# Editing a nanobody against a DUF4878 protein

The starting design was a 121-residue nanobody that lay against helices and strands of its target, a DUF4878 domain-containing protein from Parasphingopyxis, mostly through its CDR3 loop. Every structure and binding effect here is a computed estimate, and nothing was measured.

Target: MKSLFKFFAPVLFAVAAACSGGGGGGPGDVVEDFNMALAEGDVDAAIEHIQPSQRDAVRPKLEMVAPMAASQLEAQGGIDSIEVTNEEISEDGNTATVSYTVTFGNGETSEDQDTLTMVDGTWYVGMEG

Starting design: QVQLVESGGGLVQAGGSLRLSCAASGFTFYIITTHWYRQAPGKEREWVAAISLDGGRTHYADSVKGRFTISRDNAKNTVYLQMNSLKPEDTAVYYCNVFAYKLGASFHDYWGQGTQVTVSS

Structure prediction before any mutation:
Amino acid sequence: MKSLFKFFAPVLFAVAAACSGGGGGGPGDVVEDFNMALAEGDVDAAIEHIQPSQRDAVRPKLEMVAPMAASQLEAQGGIDSIEVTNEEISEDGNTATVSYTVTFGNGETSEDQDTLTMVDGTWYVGMEG
Amino acid sequence: QVQLVESGGGLVQAGGSLRLSCAASGFTFYIITTHWYRQAPGKEREWVAAISLDGGRTHYADSVKGRFTISRDNAKNTVYLQMNSLKPEDTAVYYCNVFAYKLGASFHDYWGQGTQVTVSS
């Protein structure tokens, strides 16, 4: 319910960006591509979605997690789908919050939310915690 | 609710030993890796060691290989850093870091408050 209020306000400002048609560069697309790369254990692909200034700090962590993530995902039947359920872009266009649902091959689902940052015209998944 | 609590720092003479602990809770549905970092006064924070959730993978910075051992006790949700043959250059605030991945979703990076290690010559 709360996301519907934020969804309407930020989405109106982002509509023009969504109509660009220039390929899969929106924040929702980045979240999907990042999580699919992790699911495949492909750290080289996943790290490209982390902003360059953070990559040296993040890569070793991804390399340790990715084999376990891929193995656990295989046990659940892999990722069947990732559905973006909400996308809010800040007024200045420099941050985005993406909510999504992952459906696994075994029928289980997981819901989560990522924050992204715009750097030089490209969306990146940020470190949070 | 996620919590990280470090302990075990202190003052020790060169050549001595200390064991640091990082108690981590609230990560039940995550795949985690646990890292130790350290930061000496006036220097950038540097990575020291890492351990996977199952304990089967450990990694060390070259500067501590052979002297430091990372281990975990999953019954206690605690990671240890055994520091042997300590040198004055090991003097720093040591930070526990947990990189938490929710399967099929996102990751989060959690930091403890730090514990001071001082190695006197």

Numbering runs sequentially along each chain, without an antibody scheme. The binder's CDR1 and CDR2 rested on the helical face around target M64, V65 and M68. Its CDR3 stretched from target K61, which formed a salt bridge with binder D109, to the strand carrying target D112 and the tail around target E128.

## 1. H108G

H108G, in CDR3, yielded a binder predicted to grip the target less firmly than the starting design. The histidine had leaned on target E128, and with glycine no reliable pose emerged. Losing a side chain while freeing the backbone may have unsettled this version of the loop.

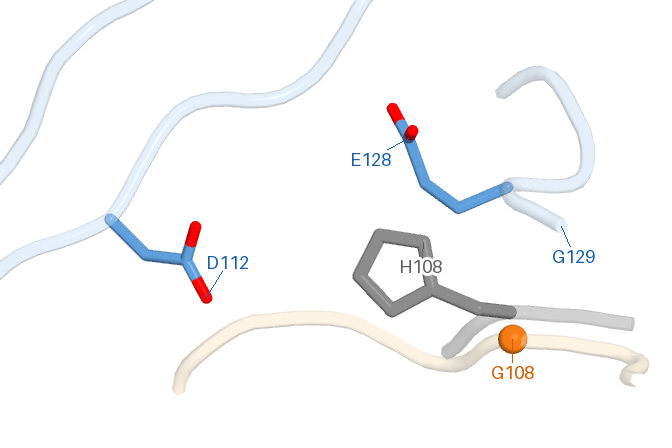
H108G beside target D112, E128 and G129, with the old side chain in gray, the new in orange and target residues in blue. Each close-up shows one of several predicted models, with close polar atoms joined by dashes; the text goes by what most predictions agree on, which may be fewer bonds.

## 2. L53I, F99W and Y101T

With L53I, F99W and Y101T, the binder likely ranked below the best design so far, still the original. In CDR2, L53 had touched target M68. In CDR3, F99 had nestled among target K61, L62, V65 and M127, while Y101 covered target L38 and A69. The variant's placement was uncertain, and no single swap could be blamed.

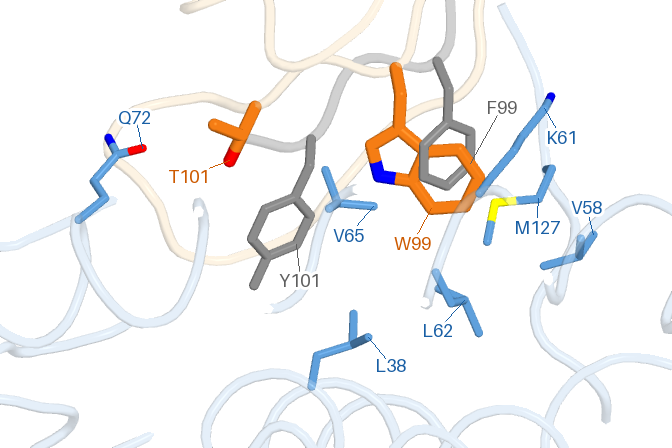
F99W and Y101T near target L38, K61, L62, V65 and M127.

## 3. Y110N

When the binder took on Y110N, its predicted engagement was preserved, and the swap was not kept. The CDR3 tyrosine had rested against target G129, whereas asparagine found no lasting partner. Other contacts came and went, including a new one between framework W47 and target P60. The ring seemed dispensable here.

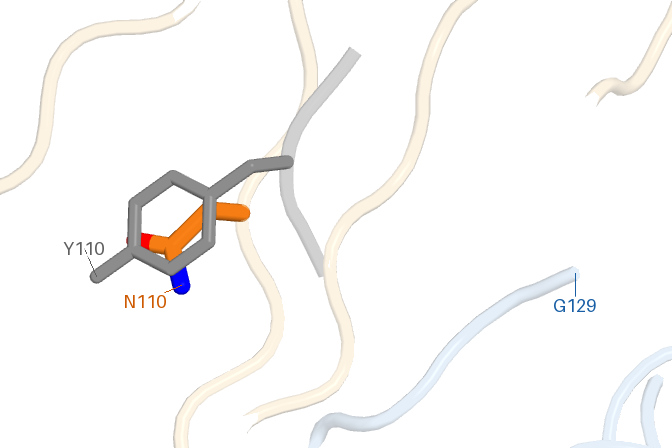
Y110N beside target G129.

## 4. G104S

G104S gave a binder expected to hold the target less firmly than the best design so far. This CDR3 glycine had only grazed target N35, Y100, V102 and F104. Serine reached target S110 and D112, but binder L53 lost target M68. Perhaps even a small side chain shifted the loop unfavorably.

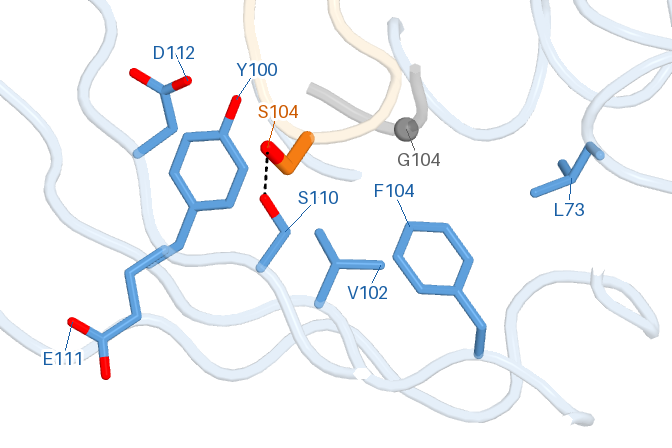
G104S among target Y100, V102, F104, S110 and D112.

## 5. Y101F, G104Y and A105S

With Y101F, G104Y and A105S, all in CDR3, the binder likely fell far below the best design so far. No dependable pose remained. Y101 lost its hydroxyl, and A105, whose backbone had hydrogen-bonded to target N35 and Y100, gained one. Crowding from a tyrosine in place of glycine was plausible, though that swap was not isolated.

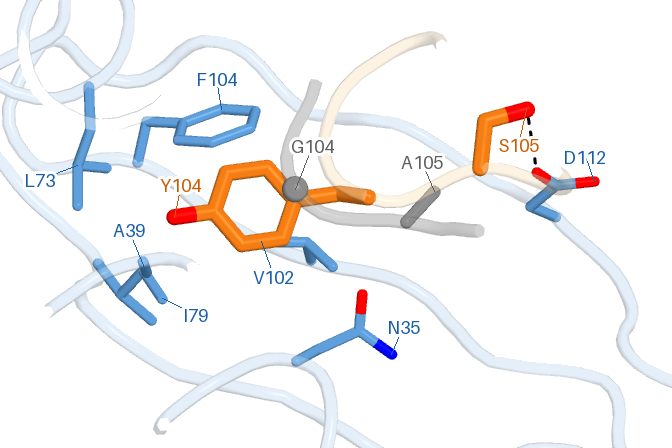
G104Y and A105S near target N35, L73, V102, F104 and D112.

## 6. S106T

Once the binder took on S106T, its modelled engagement stayed about level, so the starting design remained. The CDR3 serine had hydrogen-bonded to target D112 and D114. Threonine instead pressed against target F34, D114 and V125, and its backbone took over A105's bond to target Y100. The gains and losses apparently cancelled.

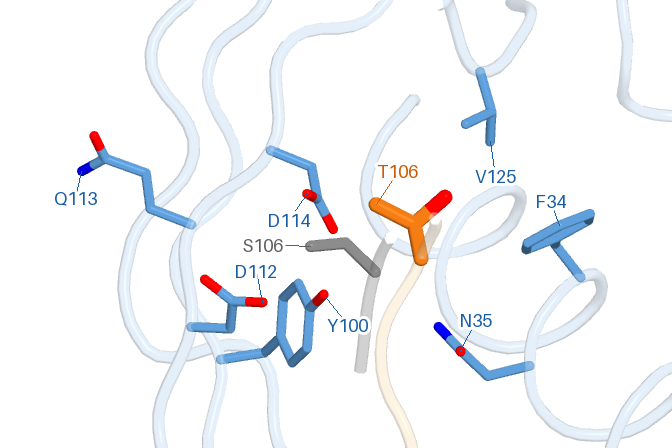
S106T among target F34, Y100, D112, D114 and V125.

## 7. K102I

K102I produced a binder predicted to grip less firmly than the best design so far. The CDR3 lysine had hydrogen-bonded to the backbone of target E111, while isoleucine merely brushed target S110 and D112. This acidic stretch probably suited a long, positive side chain better than a hydrocarbon.

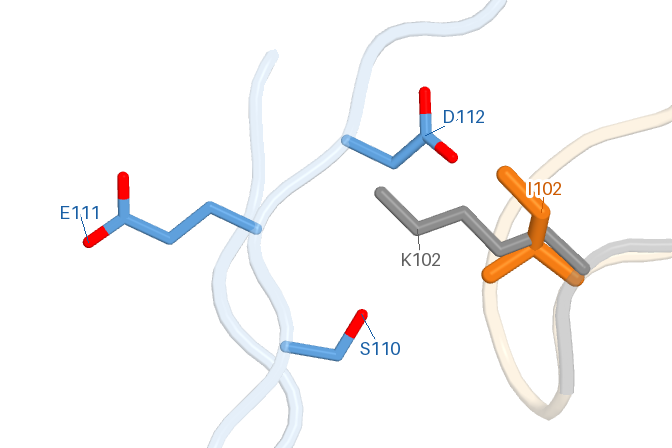
K102I beside target S110, E111 and D112.

## 8. F107I

With F107I, the binder likely ranked above the best design so far, and the swap was carried forward. The CDR3 phenylalanine had contacted target F34, I50, V125 and M127. Isoleucine kept all but I50, and binder F99 now reached target V58. A smaller hydrophobic group may have let the loop settle more comfortably.

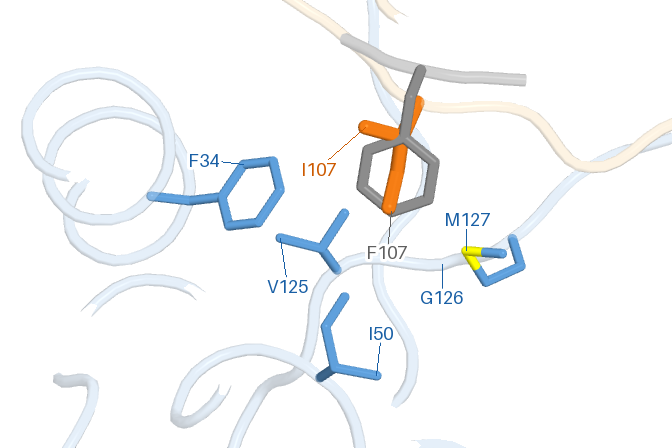
F107I among target F34, I50, V125 and M127.

## 9. I31L

When the binder took on I31L, in CDR1, its predicted engagement was impaired relative to the F107I design. Both side chains touched target M68 and A69. Elsewhere some contacts formed, but binder L53 lost target M68 and F99 lost target V58. Moving the side chain's branch point may have nudged the binder along the helix.

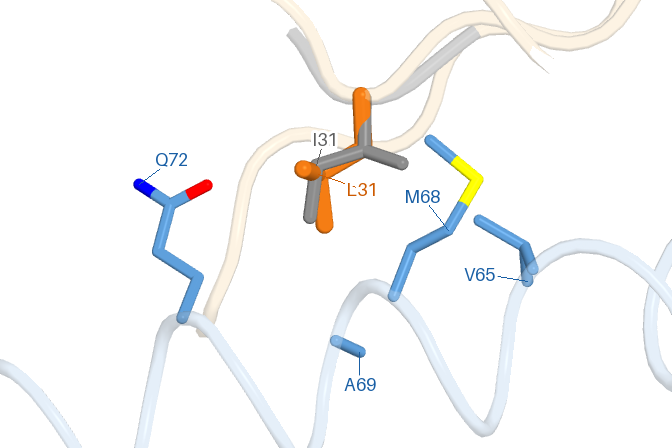
I31L beside target V65, M68, A69 and Q72.

## 10. H108G

H108G, now made alongside F107I, yielded a binder expected to grip more firmly than the best design so far, and it was kept. Glycine scarcely met target E128, but binder Y110 now lay against that glutamate and hydrogen-bonded to it, and binder T33 reached target V65. The same swap had been unfavorable in step 1, so its value apparently depended on the neighbor at 107.

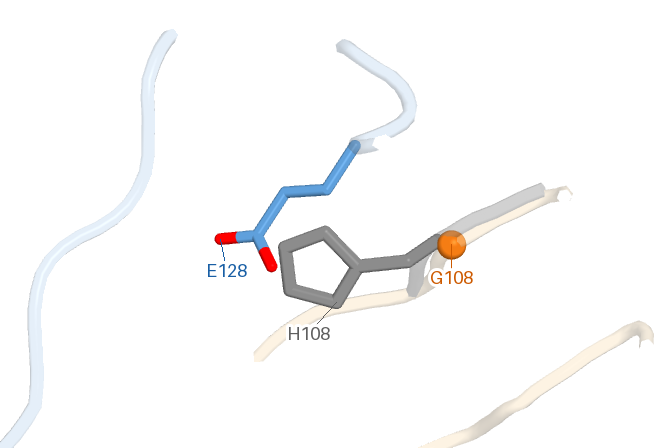
H108G beside target E128.

## 11. T33Y

With T33Y, the binder likely ranked far below the best design so far. The CDR1 threonine had sat against target M64 and V65, and tyrosine added target M68. The extra contact did not explain the drop, though the ring may have been too bulky so close to the helix.

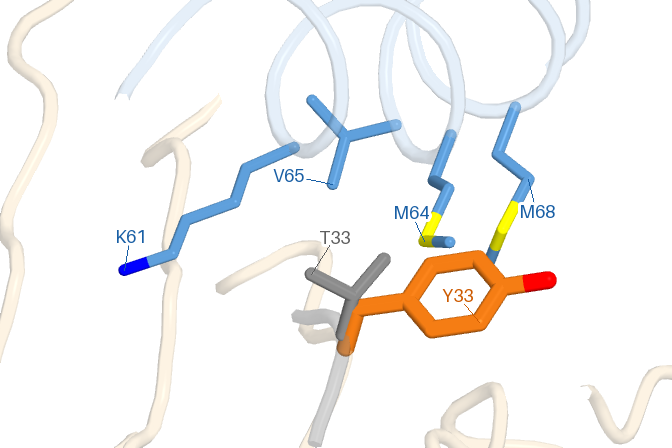
T33Y against target K61, M64, V65 and M68.

## 12. I31L

When I31L was added to the design carrying F107I and H108G, predicted engagement was severely impaired. Leucine retained target M68, A69 and Q72 and added V65. However, binder L103 lost target A69 and Q72, and A105 lost target D112, despite new contacts nearby. As in step 9, leucine seemed to disturb other parts of the interface.

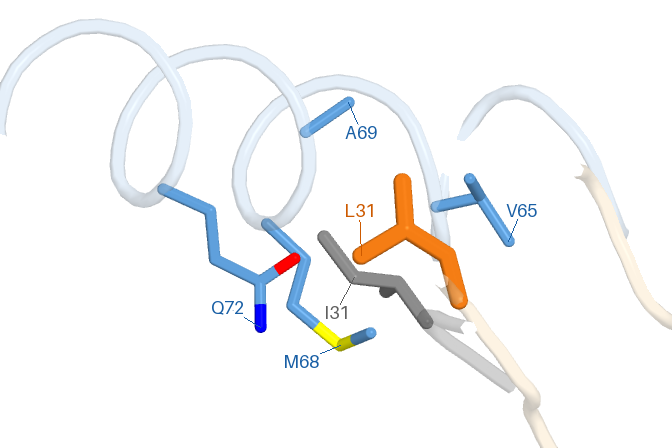
I31L against target V65, M68, A69 and Q72.

## 13. I32T, T33V and A105G

I32T, T33V and A105G yielded a binder predicted to grip more firmly than the best design so far, and all were carried forward. In CDR1, T32 skimmed target V65, where isoleucine had made no steady contact. V33 kept target M64 and V65 and added K61, plausibly because a methyl suited that greasy surface better than a hydroxyl.

In CDR3, G105 gave up alanine's contacts with target Y100 and D112 but kept the backbone bond to N35. Binder R57 reached target M64, while K102 lost a salt bridge to target D112. The credit belonged to the swaps as a group.

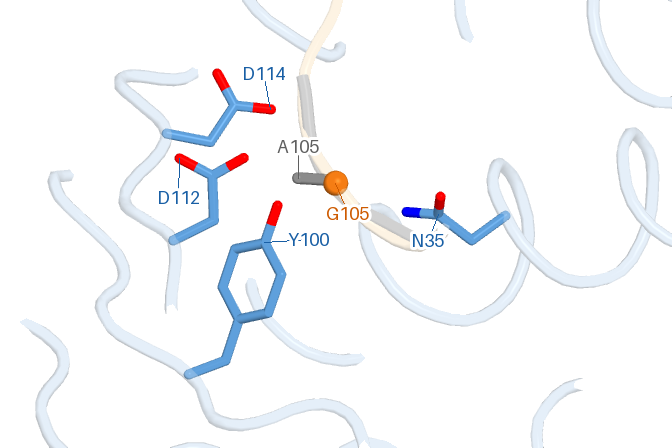
A105G near target N35, Y100, D112 and D114.

## 14. S106H

With S106H, the binder likely ranked alongside the best design so far, which stayed unchanged. Histidine preserved serine's backbone and side-chain hydrogen bonds to target D112 and also leaned on D112 and E128, while binder A50 lost target M64. Position 106 again appeared tolerant.

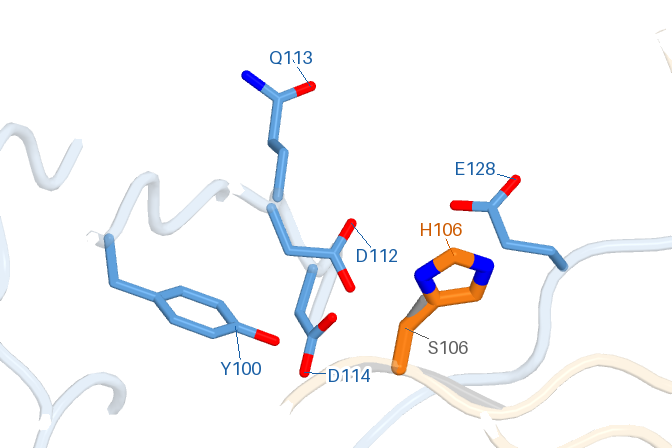
S106H near target D112, D114 and E128.

## 15. F99Y, Y101R and Y110H

When the binder took on F99Y, Y101R and Y110H, its predicted engagement fell sharply, and it could not be placed with confidence. F99 had sat among target V58, K61, L62 and V65. Y101 had hydrogen-bonded to target N35 and covered L38 and A69, and binder Y110 had lain along target E128 and G129. Adding a hydroxyl and a charge at largely nonpolar sites may have been costly, but the effects could not be separated.

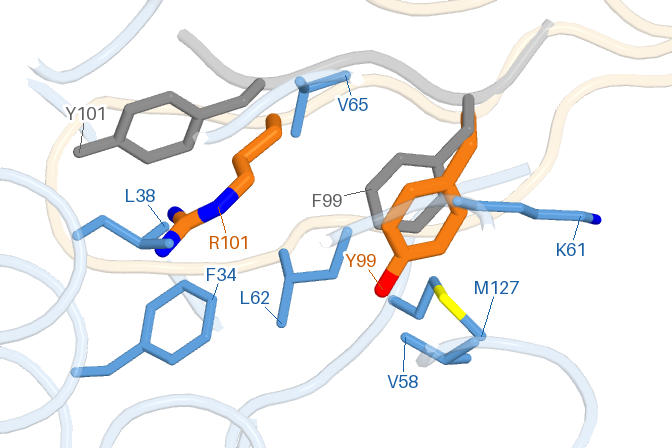
Y101R and F99Y, laid onto the earlier design's pose, near target F34, L38, V58, K61, L62 and V65.

## 16. F99M

F99M gave a binder expected to grip far less firmly than the best design so far, with no trustworthy pose. Methionine is also hydrophobic, but its flexible chain probably could not replace the flat ring between target V58, K61, L62 and V65.

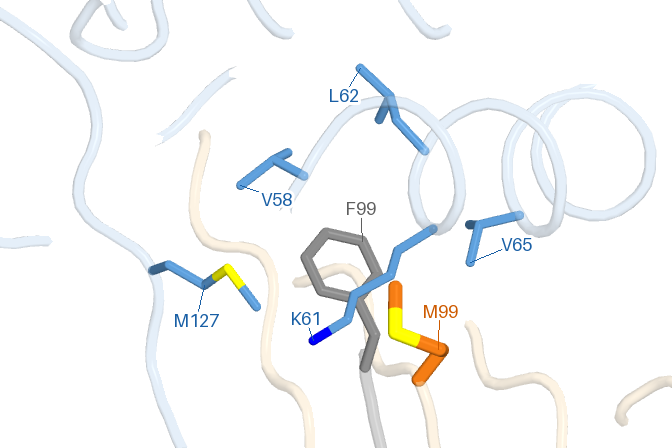
F99M among target V58, K61, L62, V65 and M127.

## The resulting design

The overall best came from step 13 and carried I32T, T33V, A105G, F107I and H108G. It was predicted to bind far better than the start, with a confidently modelled interface.

Final design: QVQLVESGGGLVQAGGSLRLSCAASGFTFYITVTHWYRQAPGKEREWVAAISLDGGRTHYADSVKGRFTISRDNAKNTVYLQMNSLKPEDTAVYYCNVFAYKLGGSIGDYWGQGTQVTVSS

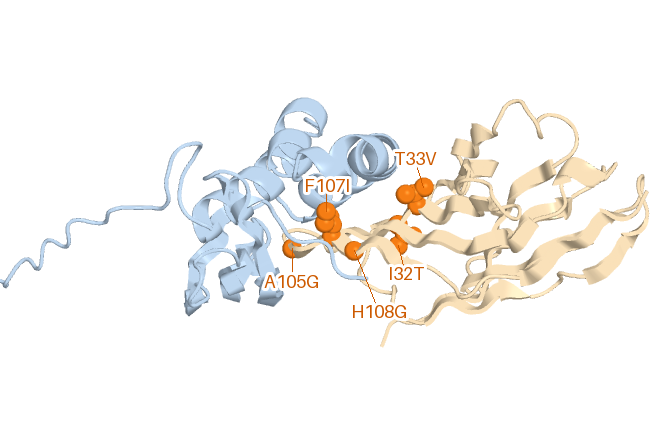
The whole final complex, with the target in pale blue, the binder in pale orange and side chains that differ from the start as orange spheres.

## What this target wants

On the helical face, the predictions favored hydrophobic side chains of particular shapes: phenylalanine at binder 99, isoleucine rather than leucine at 31, and a compact residue such as valine at 33. Binder Y101 and L103 extended that cover to target L38, A69 and L73, although neither was changed alone.

Around it, the favored design held target K61 with binder N97 and D109, and the backbone of target E111 with binder K102. The predictions preferred glycine at binder 104, isoleucine at 107 against target F34 and M127, and glycine at 108 once that isoleucine was present. Binder 106 accepted other polar residues, as did 110 in the starting design.

The changes to avoid, on these predictions, were replacing F99, putting a large ring at 33, adding a side chain at 104 and making 102 hydrophobic. Extra contact alone was a poor guide to a better design.